Client: My target is a beta-hydroxyacyl-ACP dehydratase from Bdellovibrionota: MINPQKIFTFTPGATSWKVPKDLPYFEGHFPDNPILPAVAILDMIQQYLIHQDPSLKGSFLTIKSAKFTEIVRPEDTLTINVNFDSASKFWTVNVQNQNEVVVCKTVLQII

My starting minibinder is: SKEEEFKELLERLRKLYEKYGPISRILGKAVKRAEKILEEAESGEVDEEELEEIIALAKAVLEHDN

Where does it sit?

Consultant: Its three helices and adjoining loops cover a site including target Y25, P37, V39, L42, D43, I63, K64 and F68. All structures and binding effects here are a model's predictions, not measurements.

Client: Take binder Y to F at position 20, L to Y at 27 and E to T at 53. Is predicted binding up, down or flat?

Consultant: Down. Originally, Y20 hydrogen-bonds to the target's Y25 backbone, L27 meets target V39, and E53 pairs with target K64. The variant has no reliable placement, and no single substitution can be blamed.

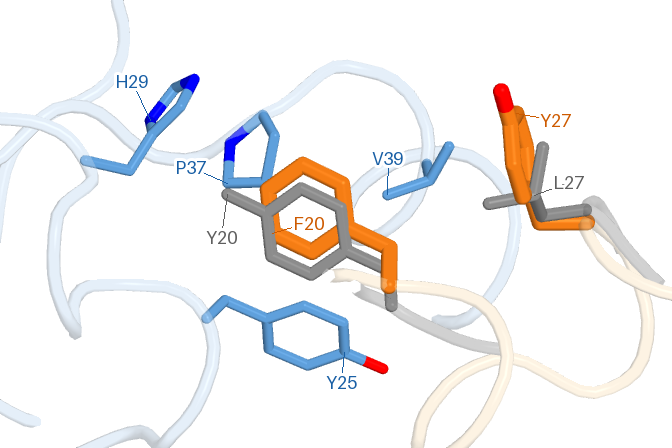
Y to F at 20 and L to Y at 27 near target Y25 and V39, with old side chains gray, new ones orange and target residues blue. Throughout, dashed lines are the polar contacts of just the one model drawn; a bond that most other predictions lack is treated as absent in the text.

Client: Is V to I at position 61 a predicted upgrade?

Consultant: Yes, an upgrade, and now the current lead. In helix 3, valine only grazes a hydrophobic target patch. Isoleucine rests against target L42, so its extra carbon probably fills a gap.

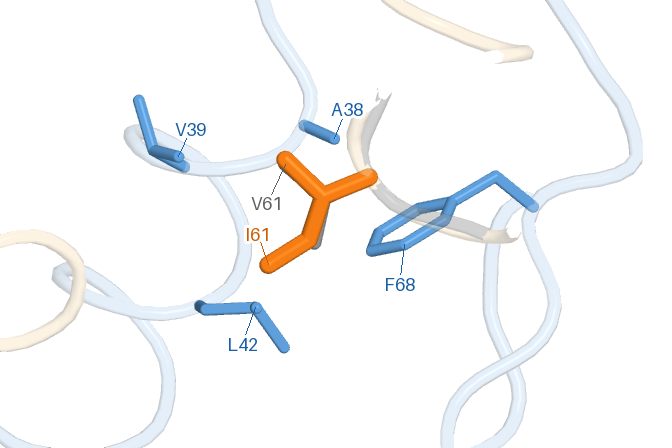
V to I at 61 near target V39, L42 and F68.

Client: Is R to P at position 25 computed to be favourable?

Consultant: It looks neutral, so the lead stays. Proline keeps this helix 2 position against target P4 but lacks the amide hydrogen for its backbone bond to target D43.

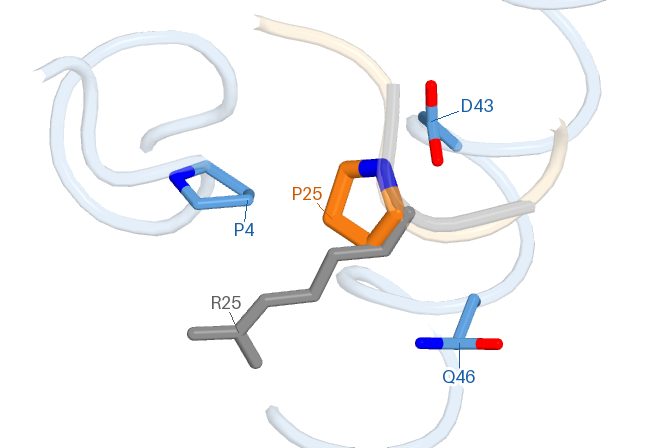
R to P at 25 near target P4 and D43.

Client: Which way does predicted affinity move with Y to T at position 20?

Consultant: Sharply downward. The helix 1 tyrosine lies against target Y25, P37 and V39, besides making its hydrogen bond. Threonine merely brushes V39, apparently too short for either job.

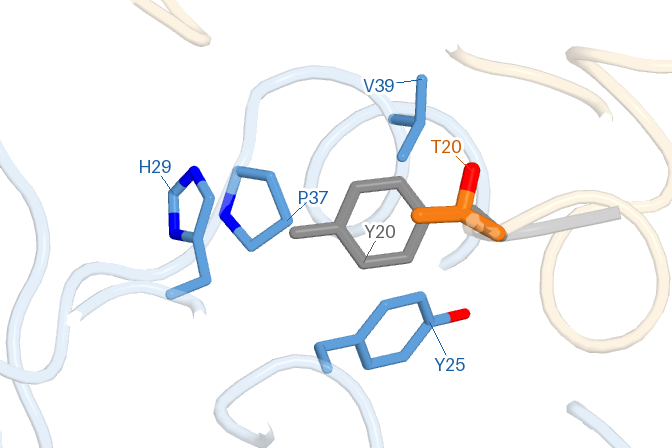
Y to T at 20 near target Y25, P37 and V39.

Client: Is R to Y at position 33 expected to improve on the current lead?

Consultant: No, a step backward. Arginine reaches from helix 2 to hydrogen-bond with the target's I63 backbone. The stiffer tyrosine finds no lasting partner.

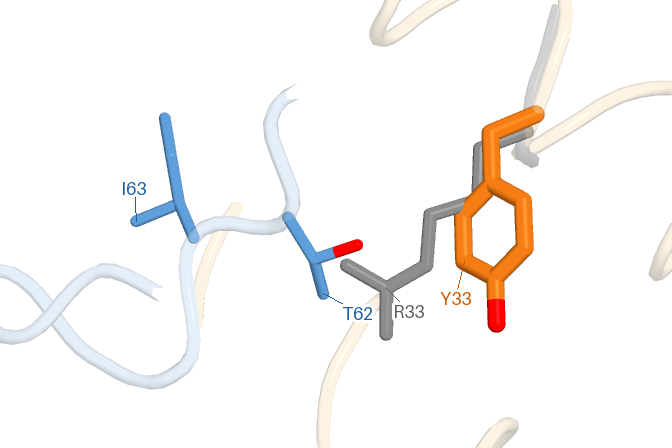
R to Y at 33 near target T62 and I63.

Client: Up, down or flat for D to V at position 65?

Consultant: Flat, as modelled. This loop residue gives up a hydrogen bond to the target's A38 backbone for hydrophobic contact with target F30, I35 and I71, seemingly an even trade.

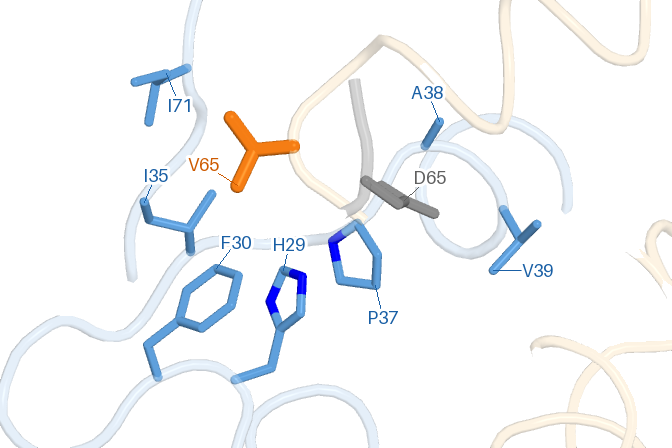
D to V at 65 near target F30, I35, A38 and I71.

Client: Is I to N at position 26 an upgrade?

Consultant: No, a predicted downgrade. Isoleucine in helix 2 nestles among target L42, D43, Q46 and I63. Asparagine adds hydrogen bonds to the first three, but these probably cannot repay the lost hydrophobic packing and the cost of shedding water.

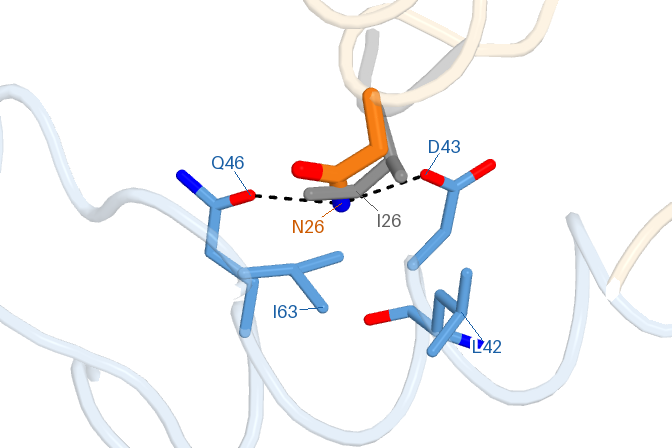
I to N at 26 near target L42, D43, Q46 and I63.

Client: Is E to A at position 53 favourable?

Consultant: Unfavourable, by prediction. Glutamate in helix 3 forms a salt bridge with target K64, while alanine has neither the charge nor the reach.

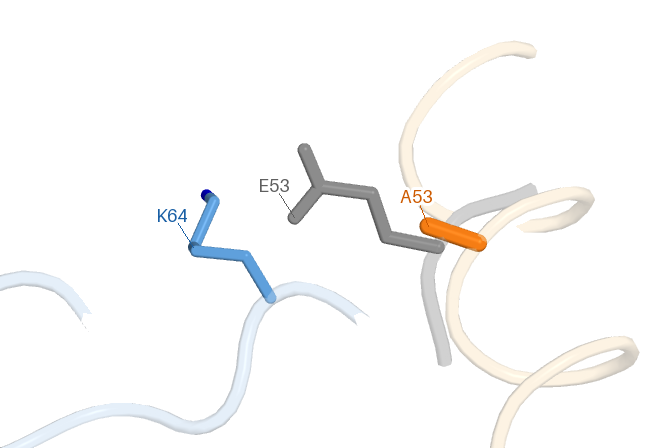
E to A at 53 near target K64.

Client: Where does affinity go with R to K at position 25, I to L at 26 and A to T at 60?

Consultant: Steeply downward in the model. Binder K25 loses the backbone bond to target D43, L26 loses target Q46, and T60 adds target A66 to its F68 contact. Other contacts slip too, and the substitutions' shares are inseparable.

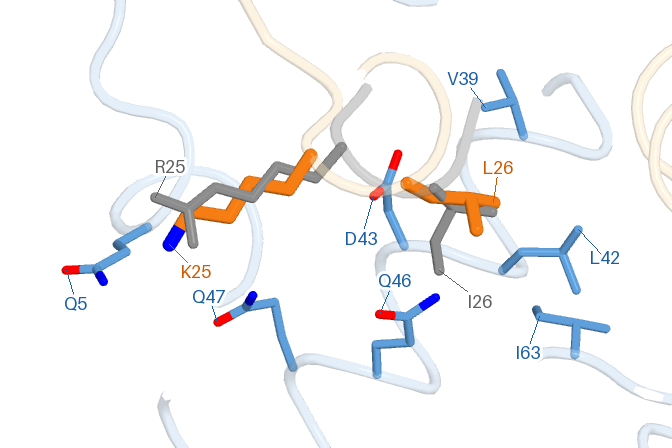
R to K at 25 and I to L at 26 near target L42, D43 and Q46.

Client: Do P to K at position 22, E to A at 63 and D to E at 65 improve on the current lead?

Consultant: Yes, a predicted improvement, and all three carry forward. Unlike proline, binder K22 can donate a backbone hydrogen bond, and it gains one with the target's I2 backbone. Binder A63 meets target F68, where glutamate had no stable contact, while E65 loses the bond to target A38. Elsewhere, binder R33 shifts onto target F60 and E53 eases off target K64. The credit belongs to the set.

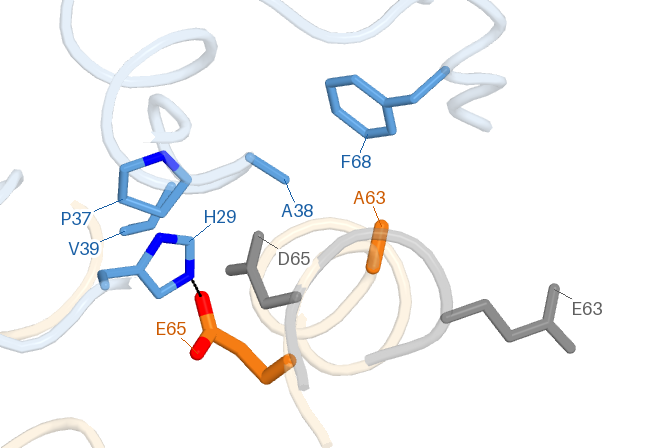
E to A at 63 and D to E at 65 near target H29, A38 and F68.

Client: Is binding up, down or flat with A to V at position 56?

Consultant: Predicted up, making this the current lead. Alanine in helix 3 hardly reaches the target. Valine leans on target K64, plausibly using the hydrocarbon stretch of that lysine.

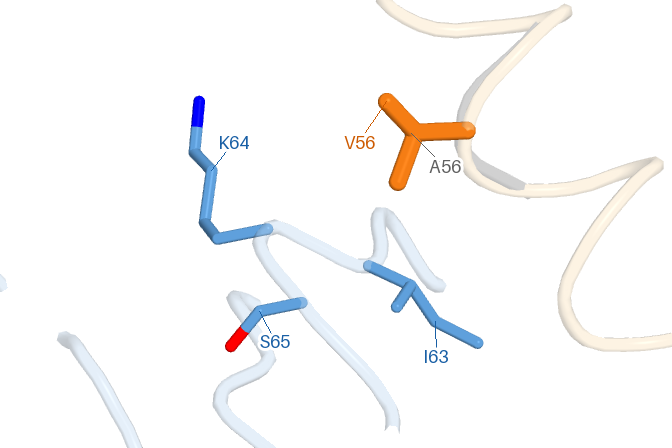
A to V at 56 near target I63 and K64.

Client: Is A to G at position 60 an upgrade?

Consultant: No, a large predicted downgrade. Alanine's methyl now sits against target I63. Glycine removes it and may loosen helix 3, and nearby binder H64 loses its hold on target L36 and P37.

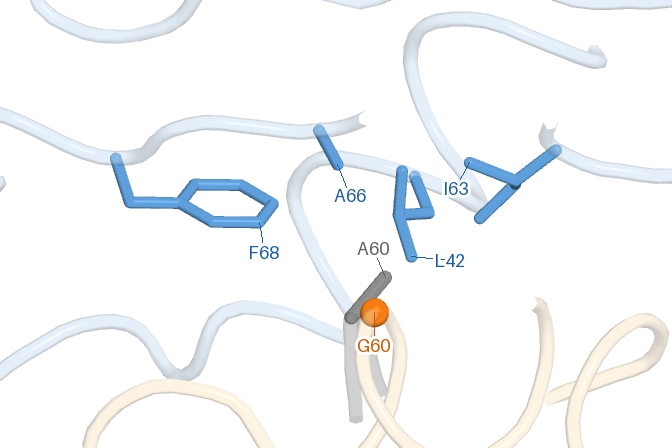
A to G at 60 near target I63 and F68.

Client: Is A to L at position 60 favourable?

Consultant: Unfavourable in the model. Leucine contacts target S65 and A66 instead of I63, and binder Y20, K29 and R33 each lose a contact. The space seems sized for a methyl group.

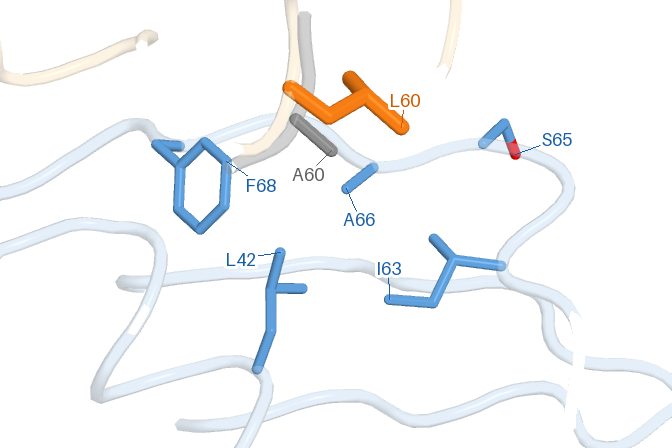
A to L at 60 near target I63, S65 and A66.

Client: Which way does affinity move with E to P at position 53, L to D at 57 and I to V at 61?

Consultant: Far downward, the model suggests. Binder P53 loses a faint touch on target K64, D57 swaps packing on target I63 for a bond to its backbone, and V61 retains target V39. Proline may strain helix 3 and aspartate may resist burial, but neither effect is isolated.

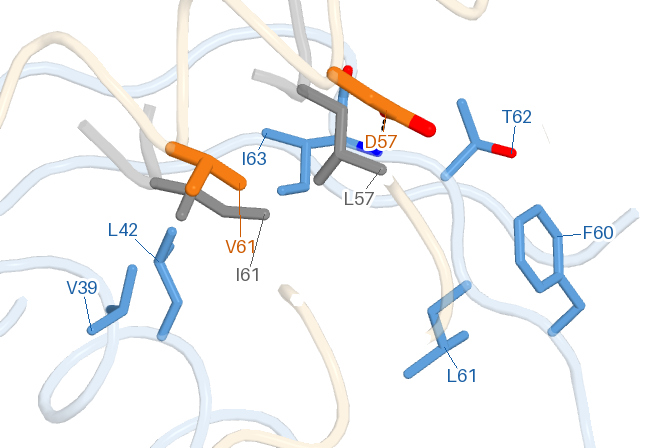
L to D at 57 and I to V at 61 near target V39, L42 and I63.

Client: Does S to W at position 24 improve on the current lead?

Consultant: No, a long step backward in prediction. This loop serine hydrogen-bonds to target D43. Tryptophan instead occupies target H29, P37 and V39, apparently evicting binder Y20, which loses target Y25 and P37.

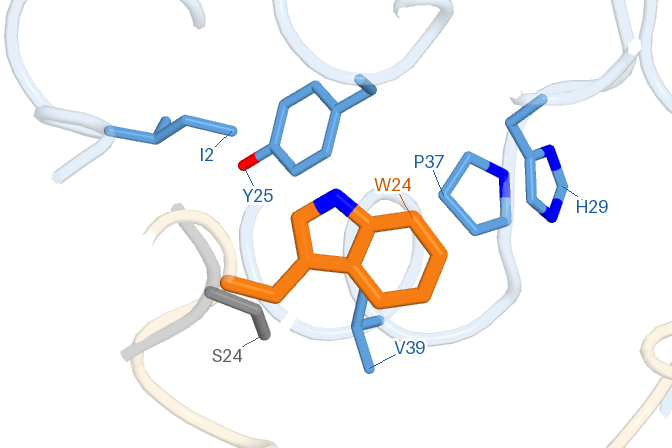
S to W at 24 near target H29, P37 and V39, with the old binder overlaid on the new pose.

Client: Up, down or flat for K to Q at position 29?

Consultant: Computed as flat, so lysine stays. Both side chains reach from helix 2 to target F60 and the S59 backbone. Glutamine's added hydrogen bond to target Q46 brings no evident gain.

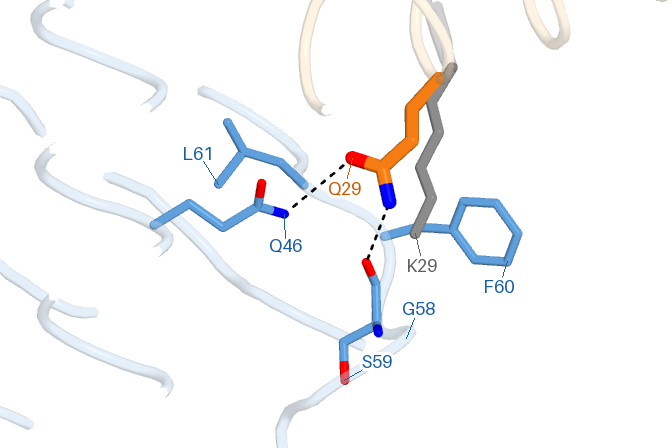
K to Q at 29 near target Q46, S59 and F60.

Client: Is L to Q at position 27 an upgrade?

Consultant: No, a severe predicted downgrade, with no dependable pose. Leucine only skims target V39, so its contacts don't explain this. Perhaps it supports the binder's own hydrophobic core.

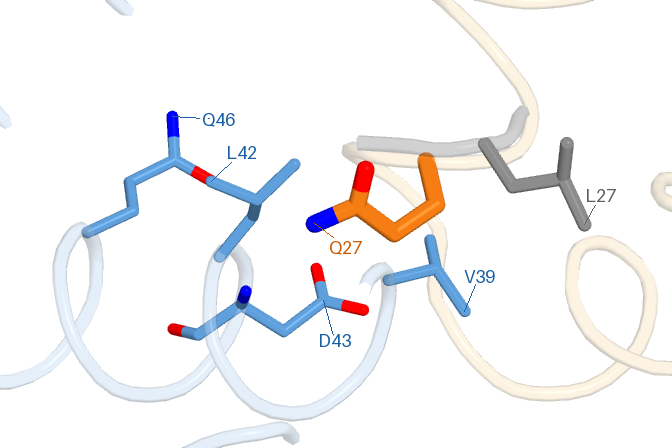
L to Q at 27 near target V39 and L42, with the variant overlaid on the earlier pose.

Client: Is combining I to F at position 23, S to T at 24 and R to Y at 33 favourable?

Consultant: Strongly unfavourable, as computed. In the lead, binder I23 fits against target I2, P24 and Y25, S24 bonds to target D43, and R33 lies on target F60. The variant cannot be placed with confidence. Crowding in the loop is possible, but the cause is unresolved.

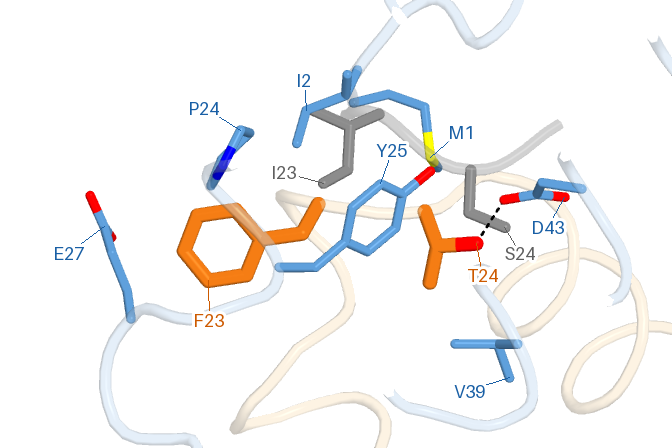
I to F at 23 and S to T at 24 near target I2, Y25 and D43.

Client: Where does affinity go with A to V at position 63?

Consultant: It is predicted to stay put, so alanine remains. Either loop residue touches target F68, but with valine, binder H64 loses that ring and Y20 loses target V39.

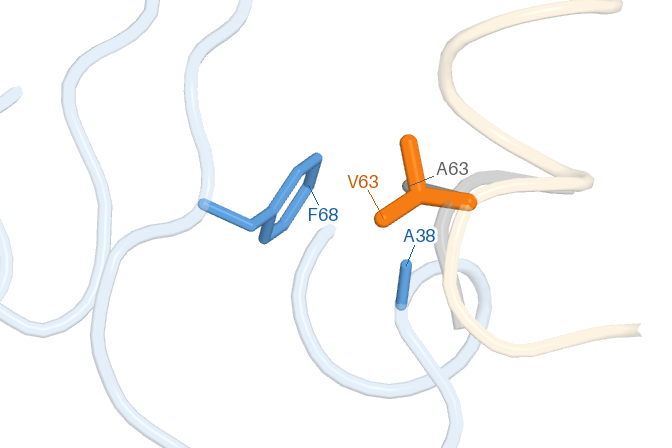
A to V at 63 near target A38 and F68.

Client: Which design is best overall?

Consultant: The current lead, predicted to bind far better than the start, with a confidently modelled interface: SKEEEFKELLERLRKLYEKYGKISRILGKAVKRAEKILEEAESGEVDEEELEEIIVLAKAILAHEN

It carries P to K at position 22, A to V at 56, V to I at 61, E to A at 63 and D to E at 65.

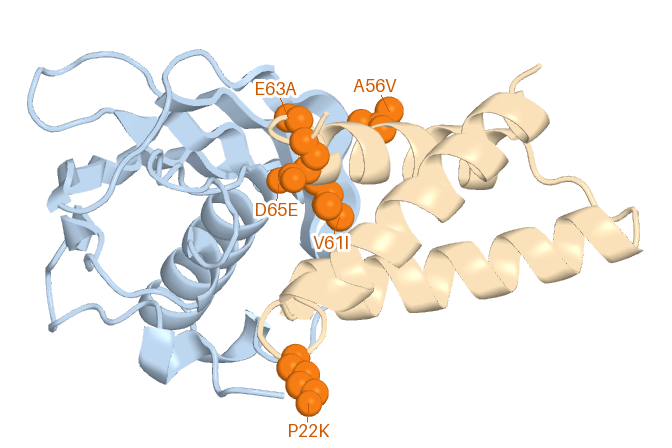
The final complex, with the target pale blue, the binder pale orange and side chains that differ from the start as orange spheres.

Client: What does this target want from a binder?

Consultant: The predictions favour closely fitted hydrophobic packing edged with hydrogen bonds. On the binder, that means tyrosine at 20 against target Y25 and P37, isoleucine at 26 against target L42, and a small serine at 24 bonding to target D43. Helix 3 does best with valine at 56 on target K64, alanine at 60 on target I63 and isoleucine at 61 near target V39. Arginine suits binder position 33, and glutamate at 53 helps while its salt bridge holds. Binder positions 25, 29, 63 and 65 tolerate some change.

The predictions argue against shrinking binder position 20, adding bulk at 24, putting polar amides at 26 or 27, and going either smaller or much larger at 60.